# Fitting a Minibinder to a DUF5655 Domain

Polar and charged groups on a protein surface are already well served by water, so a binder that covers them must replace the interactions it takes away. The site considered here, on a DUF5655 domain-containing protein from Pseudomonadota, poses that problem on a surface made mostly of loops. The binder is a 64-residue minibinder. Every structure and binding effect below is computed rather than measured.

Target sequence: MTLKKNSPIPDDNHIARHIPWNKLRKDMDDNVLGVLGEAFKLKPKEKYLSATLLEYFPGTYTDQIESVVREVRKYYHVKPKSHFAIGKVEDIHTLCQEKRKLKLRIVSFPTTTKLLADGASYKNESHVSVKQLPQDDMELLEFLATDVWNYLVLNSSISP

Starting binder: GLEGYTDEELSKSPFAYLLRQLDDDDAEENREVAVANAKGILADPDDYDATELAQLRAVLARLQ

The two are predicted to dock like this:
Amino acid sequence: MTLKKNSPIPDDNHIARHIPWNKLRKDMDDNVLGVLGEAFKLKPKEKYLSATLLEYFPGTYTDQIESVVREVRKYYHVKPKSHFAIGKVEDIHTLCQEKRKLKLRIVSFPTTTKLLADGASYKNESHVSVKQLPQDDMELLEFLATDVWNYLVLNSSISP
Amino acid sequence: GLEGYTDEELSKSPFAYLLRQLDDDDAEENREVAVANAKGILADPDDYDATELAQLRAVLARLQ
């Protein structure tokens, strides 16, 4: 895996995005059915869509999922009902090409942030930016939510 | 060519994302991908109306 800023993430790698409760698709009984395409729009100060690279972390797929969740918890208050949606980079590229003939740049993008615990400066080296994703194409975002980012991990299922 | 659109108008178009990345430290690679995407849409424009395509041509002009 590469740590160089703006280097491409390999197609066989996986990226996770934090999905707050209000961006999950739910039935009338609050059973989680999936993710809303709106979860893949940029937040107010995001320049690119942010995600976290699983393969940055050692171990099995399960180990990597746990590491991603704990990594995000270091600098973001993740509520118990929040989920993490995991997507394969290859599937993102394939869907965008098939549905829109669209090329994305999915790149390593280390960022500096602050730890929640004490406000100390913290470099998040597992950070990924997804560039060139259309923000007003809700149909594409719904395809991505349904067909790519469909493996969901409940935050509260991962121990501290 | 004929632009006909302000930067503010293009920032509200469905193609604003193509321009958003020009202020990145890898702007030249972003520009190349954005140009390729704009040309790809113009080559198969069925999903877009005439106003949207005019905006896209204005975006492409700014990218080049």

Each trial makes substitutions in the parent sequence, meaning the best binder so far.

## Trial 1

Q: What is the net effect on binding when the parent sequence receives Y17F, D23E, D26H and N30Y?

A: A predicted net loss. In the binder's loop, the substitutions remove a hydroxyl, lengthen one acid and replace another, while helix 2 gains an aromatic ring. Neither the starting binder nor the variant can be placed reliably on the target, so contacts cannot explain the loss.

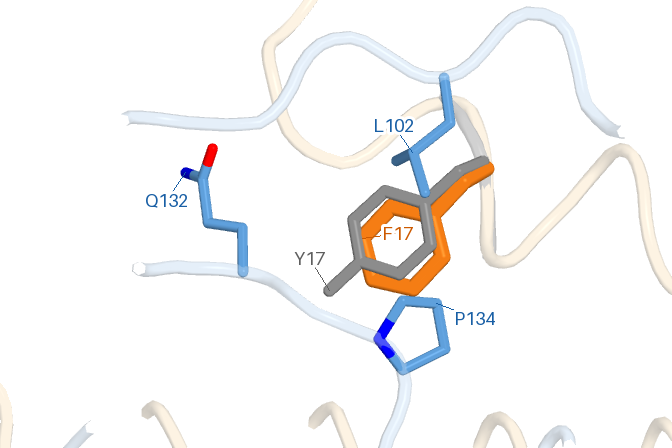
Y17F near target L102, Q132 and P134, with the old binder overlaid on the new pose, the old side chain gray, the new one orange and target residues blue. Dashes in these pictures mark polar contacts in a single prediction; the text counts only contacts that most of the models share.

## Trial 2

Q: Does N37W do anything to binding at all?

A: Yes, it weakens predicted binding. A small amide in binder helix 2 becomes a bulky indole. The binder still has no dependable placement, and N37 stays.

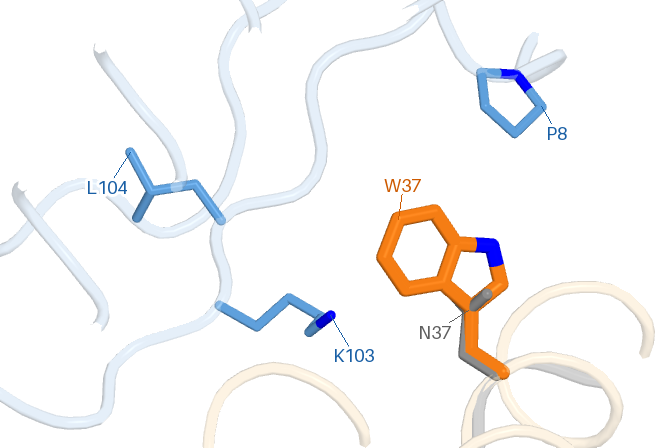
N37W, overlaid near target P8, K103 and L104.

## Trial 3

Q: Would you expect R20Y, D23E, D25W and E29D to loosen this binder's hold on the target?

A: Yes, the modelled hold loosens. The binder's loop trades two charged residues for aromatics and lengthens an acid, while an acid in helix 2 shortens. Without a settled complex, no single substitution can be blamed.

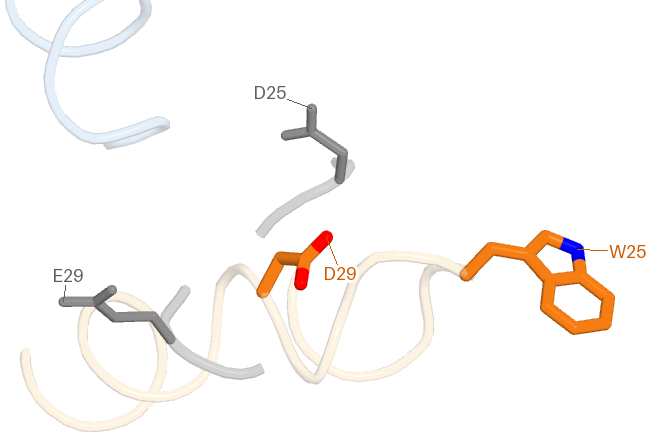
D25W and E29D, overlaid, with no target residue close enough to draw.

## Trial 4

Q: Does the A34R variant bind the target more tightly than the parent sequence?

A: No, predicted binding is weaker. Helix 2 gains a long, positive side chain, which may be unwelcome at a lysine-rich site, although there are no trustworthy contacts to confirm this.

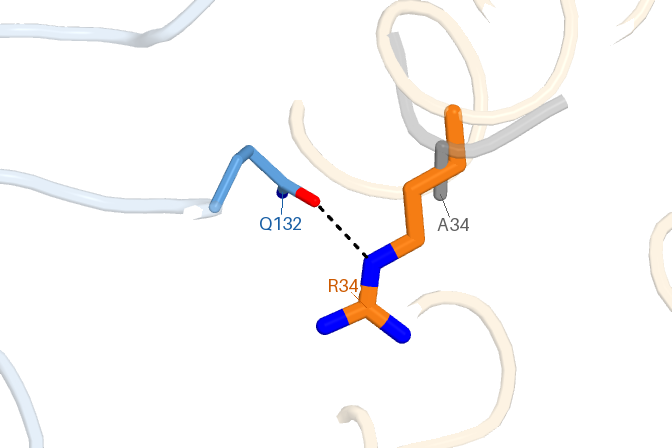
A34R beside target Q132.

## Trial 5

Q: What is the net effect on binding of N37M?

A: A net loss in computed binding. Methionine replaces the hydrogen-bonding amide in helix 2 with a flexible, nonpolar chain. The binder's placement remains uncertain, leaving the cause open, and the starting binder is still the parent sequence.

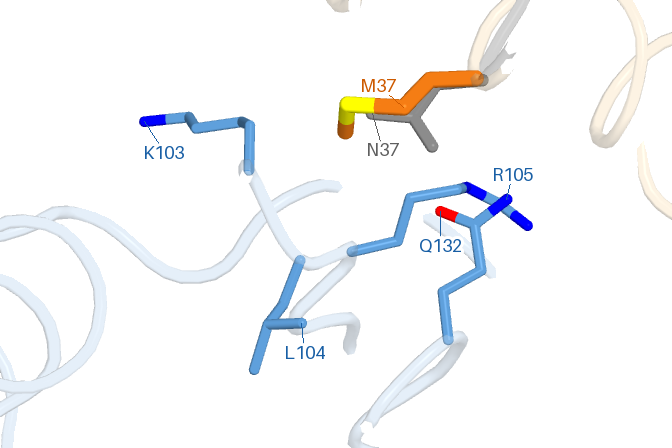
N37M, overlaid near target K103, L104, R105 and Q132.

## Trial 6

Q: Does G40A do anything to binding at all?

A: Yes, it greatly strengthens predicted binding and is carried forward. The binder now takes up a well-defined position, with A40 in helix 2 just grazing target K101 and L102.

So light a contact hardly explains so large a gain. Alanine favors a helix much more than glycine does, so the added methyl plausibly steadies helix 2 and helps present its other side chains to the target.

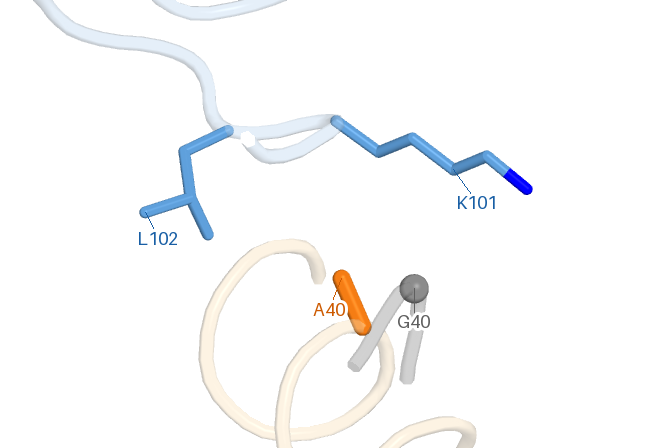
G40A beside target K101 and L102.

## Trial 7

Q: Would you expect Q21E, D23E, N30G and A34V to loosen the binder's hold?

A: Yes, the predicted hold loosens sharply, and the set is dropped. In the loop, binder E21 keeps the hydrogen bond to target Q132 and adds a salt bridge to target R105 and a backbone hydrogen bond to target Y48. Binder E23 still pairs with target K47, and V34 only brushes target Q132, as alanine did.

However, N30G removes a hydrogen bond to target R105. Binder E29 also leaves that arginine, and binder D26 loses its salt bridge to target K131. These losses, along with a glycine in helix 2, may outweigh the new contacts.

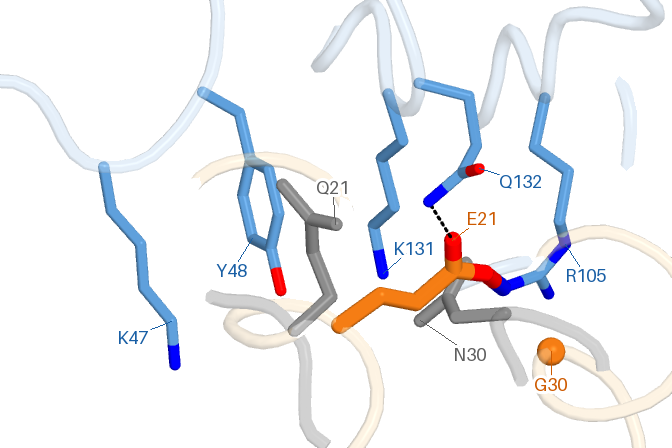
Q21E and N30G among target K47, Y48, R105, K131 and Q132.

## Trial 8

Q: Does the N37Y variant bind more tightly than the parent sequence?

A: No, modelled binding is far weaker. Binder N37 rests against target L102 and K103 and hydrogen-bonds to the K103 backbone. With tyrosine, the binder has no reliable placement. The long, rigid ring probably cannot put a polar group where the short amide sits.

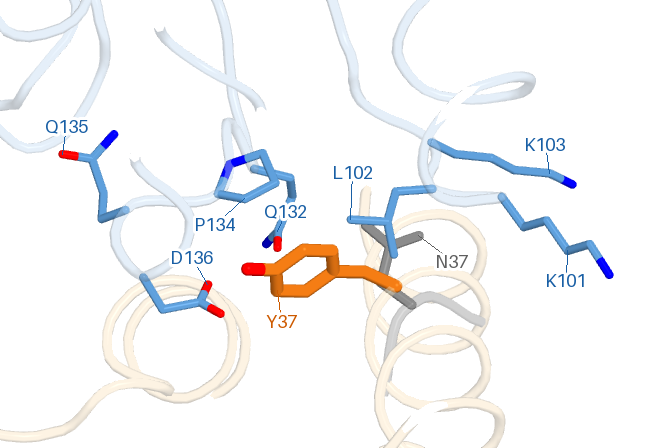
N37Y laid onto the parent's pose, near target K101, L102, K103 and Q132.

## Trial 9

Q: What is the net effect on binding when the parent sequence becomes the L2I variant?

A: Essentially none is predicted, so L2 stays. Neither isomer makes lasting contact with the target from this loop near the binder's N-terminus. Binder Y17 gains a backbone hydrogen bond to target Q132, without evident benefit.

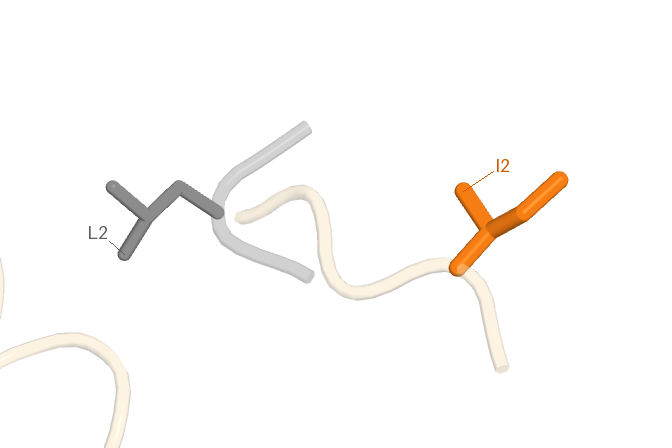
L2I, overlaid, with no target residue close enough to draw.

## Trial 10

Q: Do Q21N, D26E, E29D and A34M together do anything to binding?

A: Yes, they severely weaken predicted binding. In the parent sequence, binder Q21 hydrogen-bonds to target Q132, which binder A34 also grazes. Binder D26 forms salt bridges with target R105 and K131, and binder E29 leans on that same arginine.

The variant preserves every charge yet has no settled position. Side-chain length and bulk therefore seem to matter, though the responsible position is not isolated.

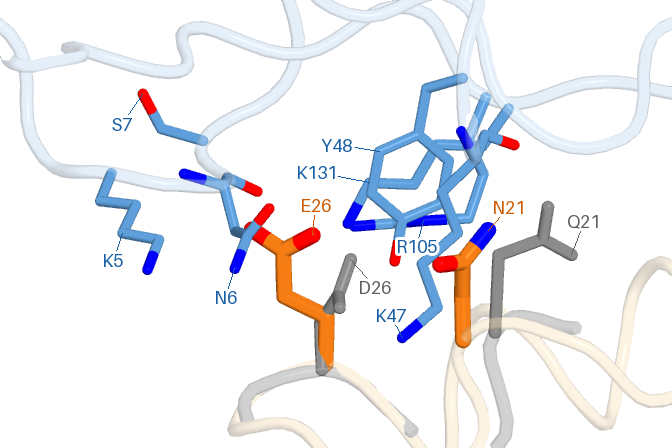
D26E and Q21N laid onto the parent's pose, near target N6, K47, Y48, R105 and K131.

## Trial 11

Q: Would you expect N37D to loosen the binder's hold?

A: Yes, the computed hold loosens greatly, and the complex becomes uncertain. Aspartate is about the size of asparagine, but its charged side chain cannot donate a hydrogen bond. It may be unable to keep the bond to the target K103 backbone, or be costly to strip of water beside target L102. Either reading fits the losses with tryptophan, methionine and tyrosine, since none offers a small, neutral amide.

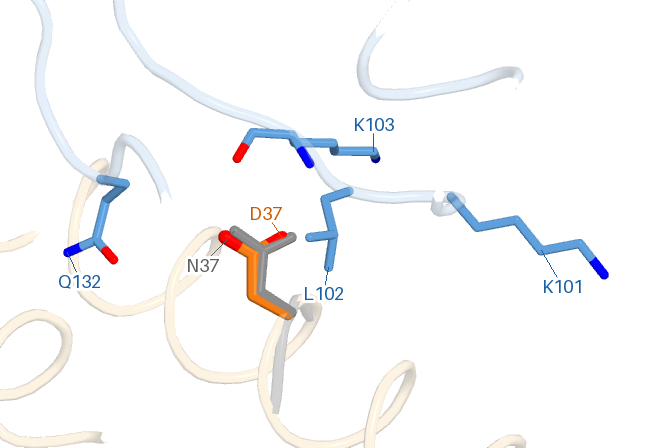
N37D laid onto the parent's pose, near target K101, L102, K103 and Q132.

## Trial 12

Q: Does the variant with Q21K, D23E, E29W and N30E bind more tightly than the parent sequence?

A: No, predicted binding is much weaker, with no dependable placement. Binder Q21 lies against target K131, so a lysine there might be repelled. Binder E29 and N30 both engage target R105, and both are replaced, while the acid paired with target K47 lengthens. These effects cannot be separated.

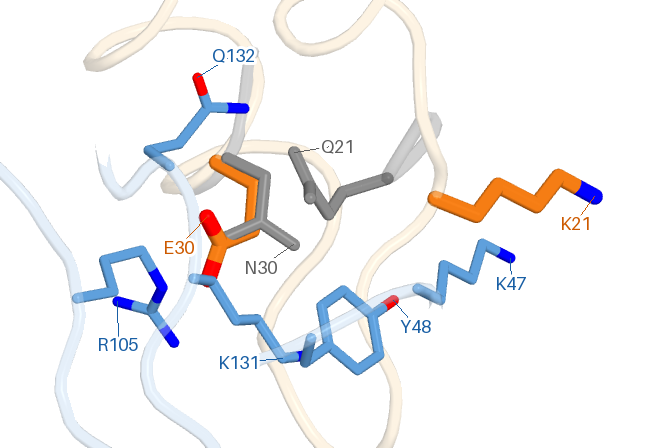
N30E and Q21K laid onto the parent's pose, near target K47, Y48, R105, K131 and Q132.

## Trial 13

Q: What is the net effect on binding of Q21A alone?

A: A large predicted loss. From the binder's loop, Q21 lies against target Y48 and K131 and hydrogen-bonds to target Q132. Alanine removes the amide and most of the chain, apparently offering nothing in exchange, and the binder's position is no longer clear.

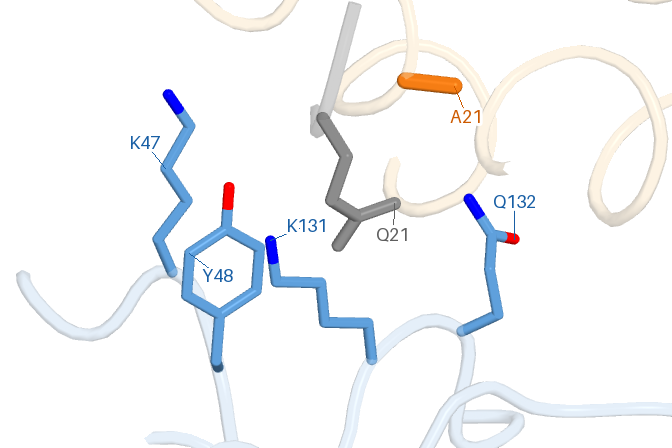
Q21A laid onto the parent's pose, near target K47, Y48, K131 and Q132.

## Trial 14

Q: Does D26N do anything to binding at all?

A: Yes, it greatly weakens modelled binding. Binder D26 sits in the loop against target N6 and pairs with target R105 and K131. Asparagine keeps the shape but removes the charge, and no reliable complex remains. This suggests that the negative charge itself is needed between those basic side chains.

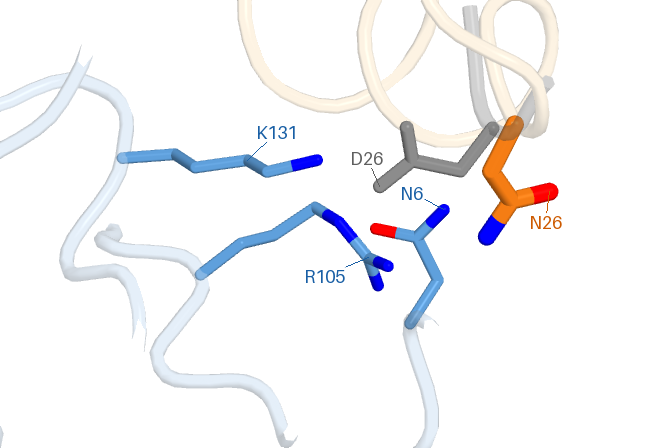
D26N beside target N6, R105 and K131.

## Trial 15

Q: Would you expect Q21G to loosen the binder's hold?

A: No, the predicted hold tightens greatly, and Q21G joins the parent sequence. The glutamine's contacts disappear, but the G21 backbone now hydrogen-bonds to target Y48. Binder Y17 gains a backbone hydrogen bond to target Q132, while the binder's own Y48 loses its bond to target D136.

Since alanine fares so poorly, a smaller side chain is not enough. Glycine may permit a backbone turn or a close approach that even a methyl obstructs. The new bonds alone are unlikely to explain the gain, because each has appeared before, in trial 7 or 9, without improvement.

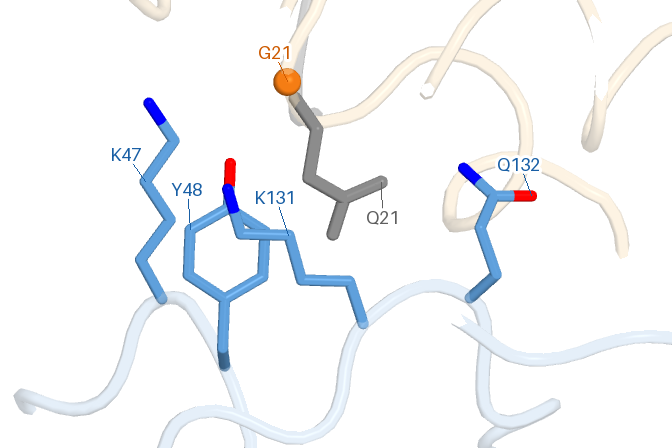
Q21G among target K47, Y48, K131 and Q132.

## Trial 16

Q: Does the variant with L18M, D23E, D24E and D46G bind more tightly than the parent sequence?

A: Yes, it is predicted to bind more tightly, and all four loop substitutions are kept. The glutamates retain the aspartates' contacts: binder E23 pairs with target K47, while binder E24 pairs with target K47 and K131 and both touches and hydrogen-bonds to target Y48. Binder M18 only skims target Q132, where L18 made a backbone hydrogen bond. Position 46 has no persistent contact before or after.

Nearby, binder D25 and D26 gain hydrogen bonds to target N6. The longer acids may let the loop settle more comfortably, but no substitution can be credited individually.

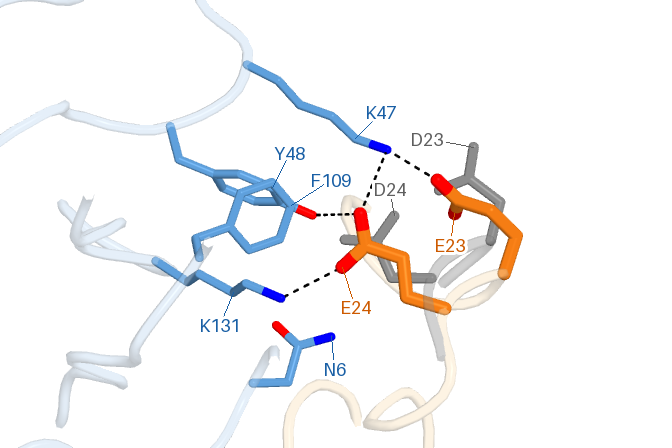
D24E and D23E among target N6, K47, Y48, F109 and K131.

## Trial 17

Q: What is the net effect on binding of Y17W?

A: A predicted net loss, so Y17 stays. This binder loop residue lies along target Q132, L133 and P134, with a backbone hydrogen bond to Q132. Tryptophan keeps these contacts, reaches target Q135 and hydrogen-bonds to target D136, and the binder's M18 backbone bonds to target Q132.

Yet binder R20 leaves target K47, and binder D25 loses its bond to target N6. The larger ring may improve its own fit at the expense of the rest of the loop.

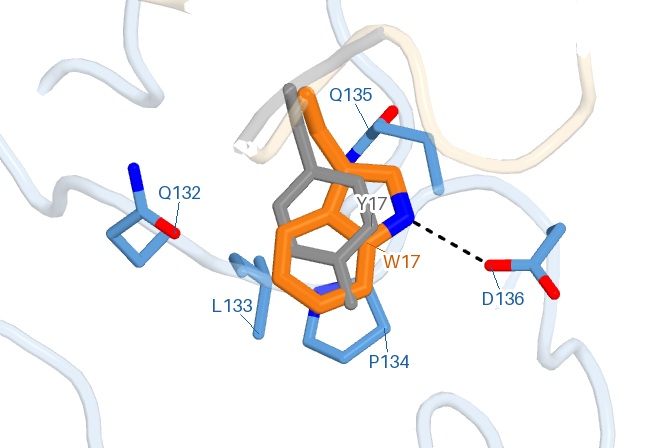
Y17W along target Q132, L133, P134, Q135 and D136.

## What this target wants

The best design carries L18M, Q21G, D23E, D24E, G40A and D46G, and is predicted to bind far better than the starting binder.

Final binder: GLEGYTDEELSKSPFAYMLRGLEEDDAEENREVAVANAKAILADPGDYDATELAQLRAVLARLQ

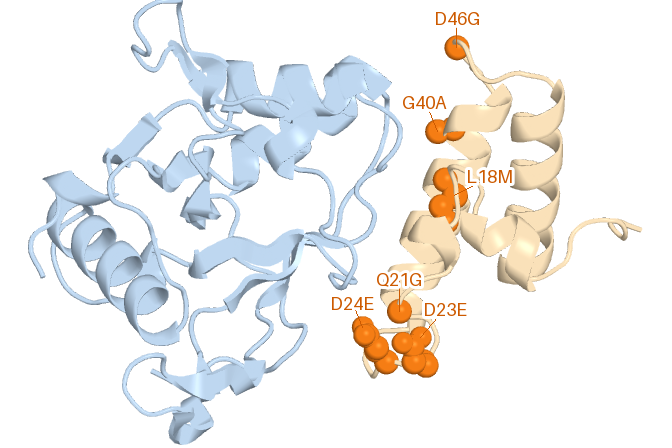
The whole final complex, with the target pale blue, the binder pale orange and side chains that differ from the start as orange spheres.

The predictions favor an acidic binder loop facing the target's basic side chains. Binder E23 and E24 meet target K47, binder E24 and D26 meet target K131, and D26 also pairs with target R105. The evidence for needing a negative charge is clearest at position 26. The same loop does best with glycine at 21, and with tyrosine rather than tryptophan at 17.

In helix 2, they favor alanine over glycine at 40 and a small, neutral amide at 37, bonded to the target K103 backbone. Binder E29, N30 and V33 gather around target R105, and binder I41 covers target L102, although none of these four is tested alone.

The predictions argue against bulky or acidic replacements for N37, neutralizing D26, alanine at 21 and arginine at 34. They also suggest that an added contact is a poor trade when it disturbs the polar network around it.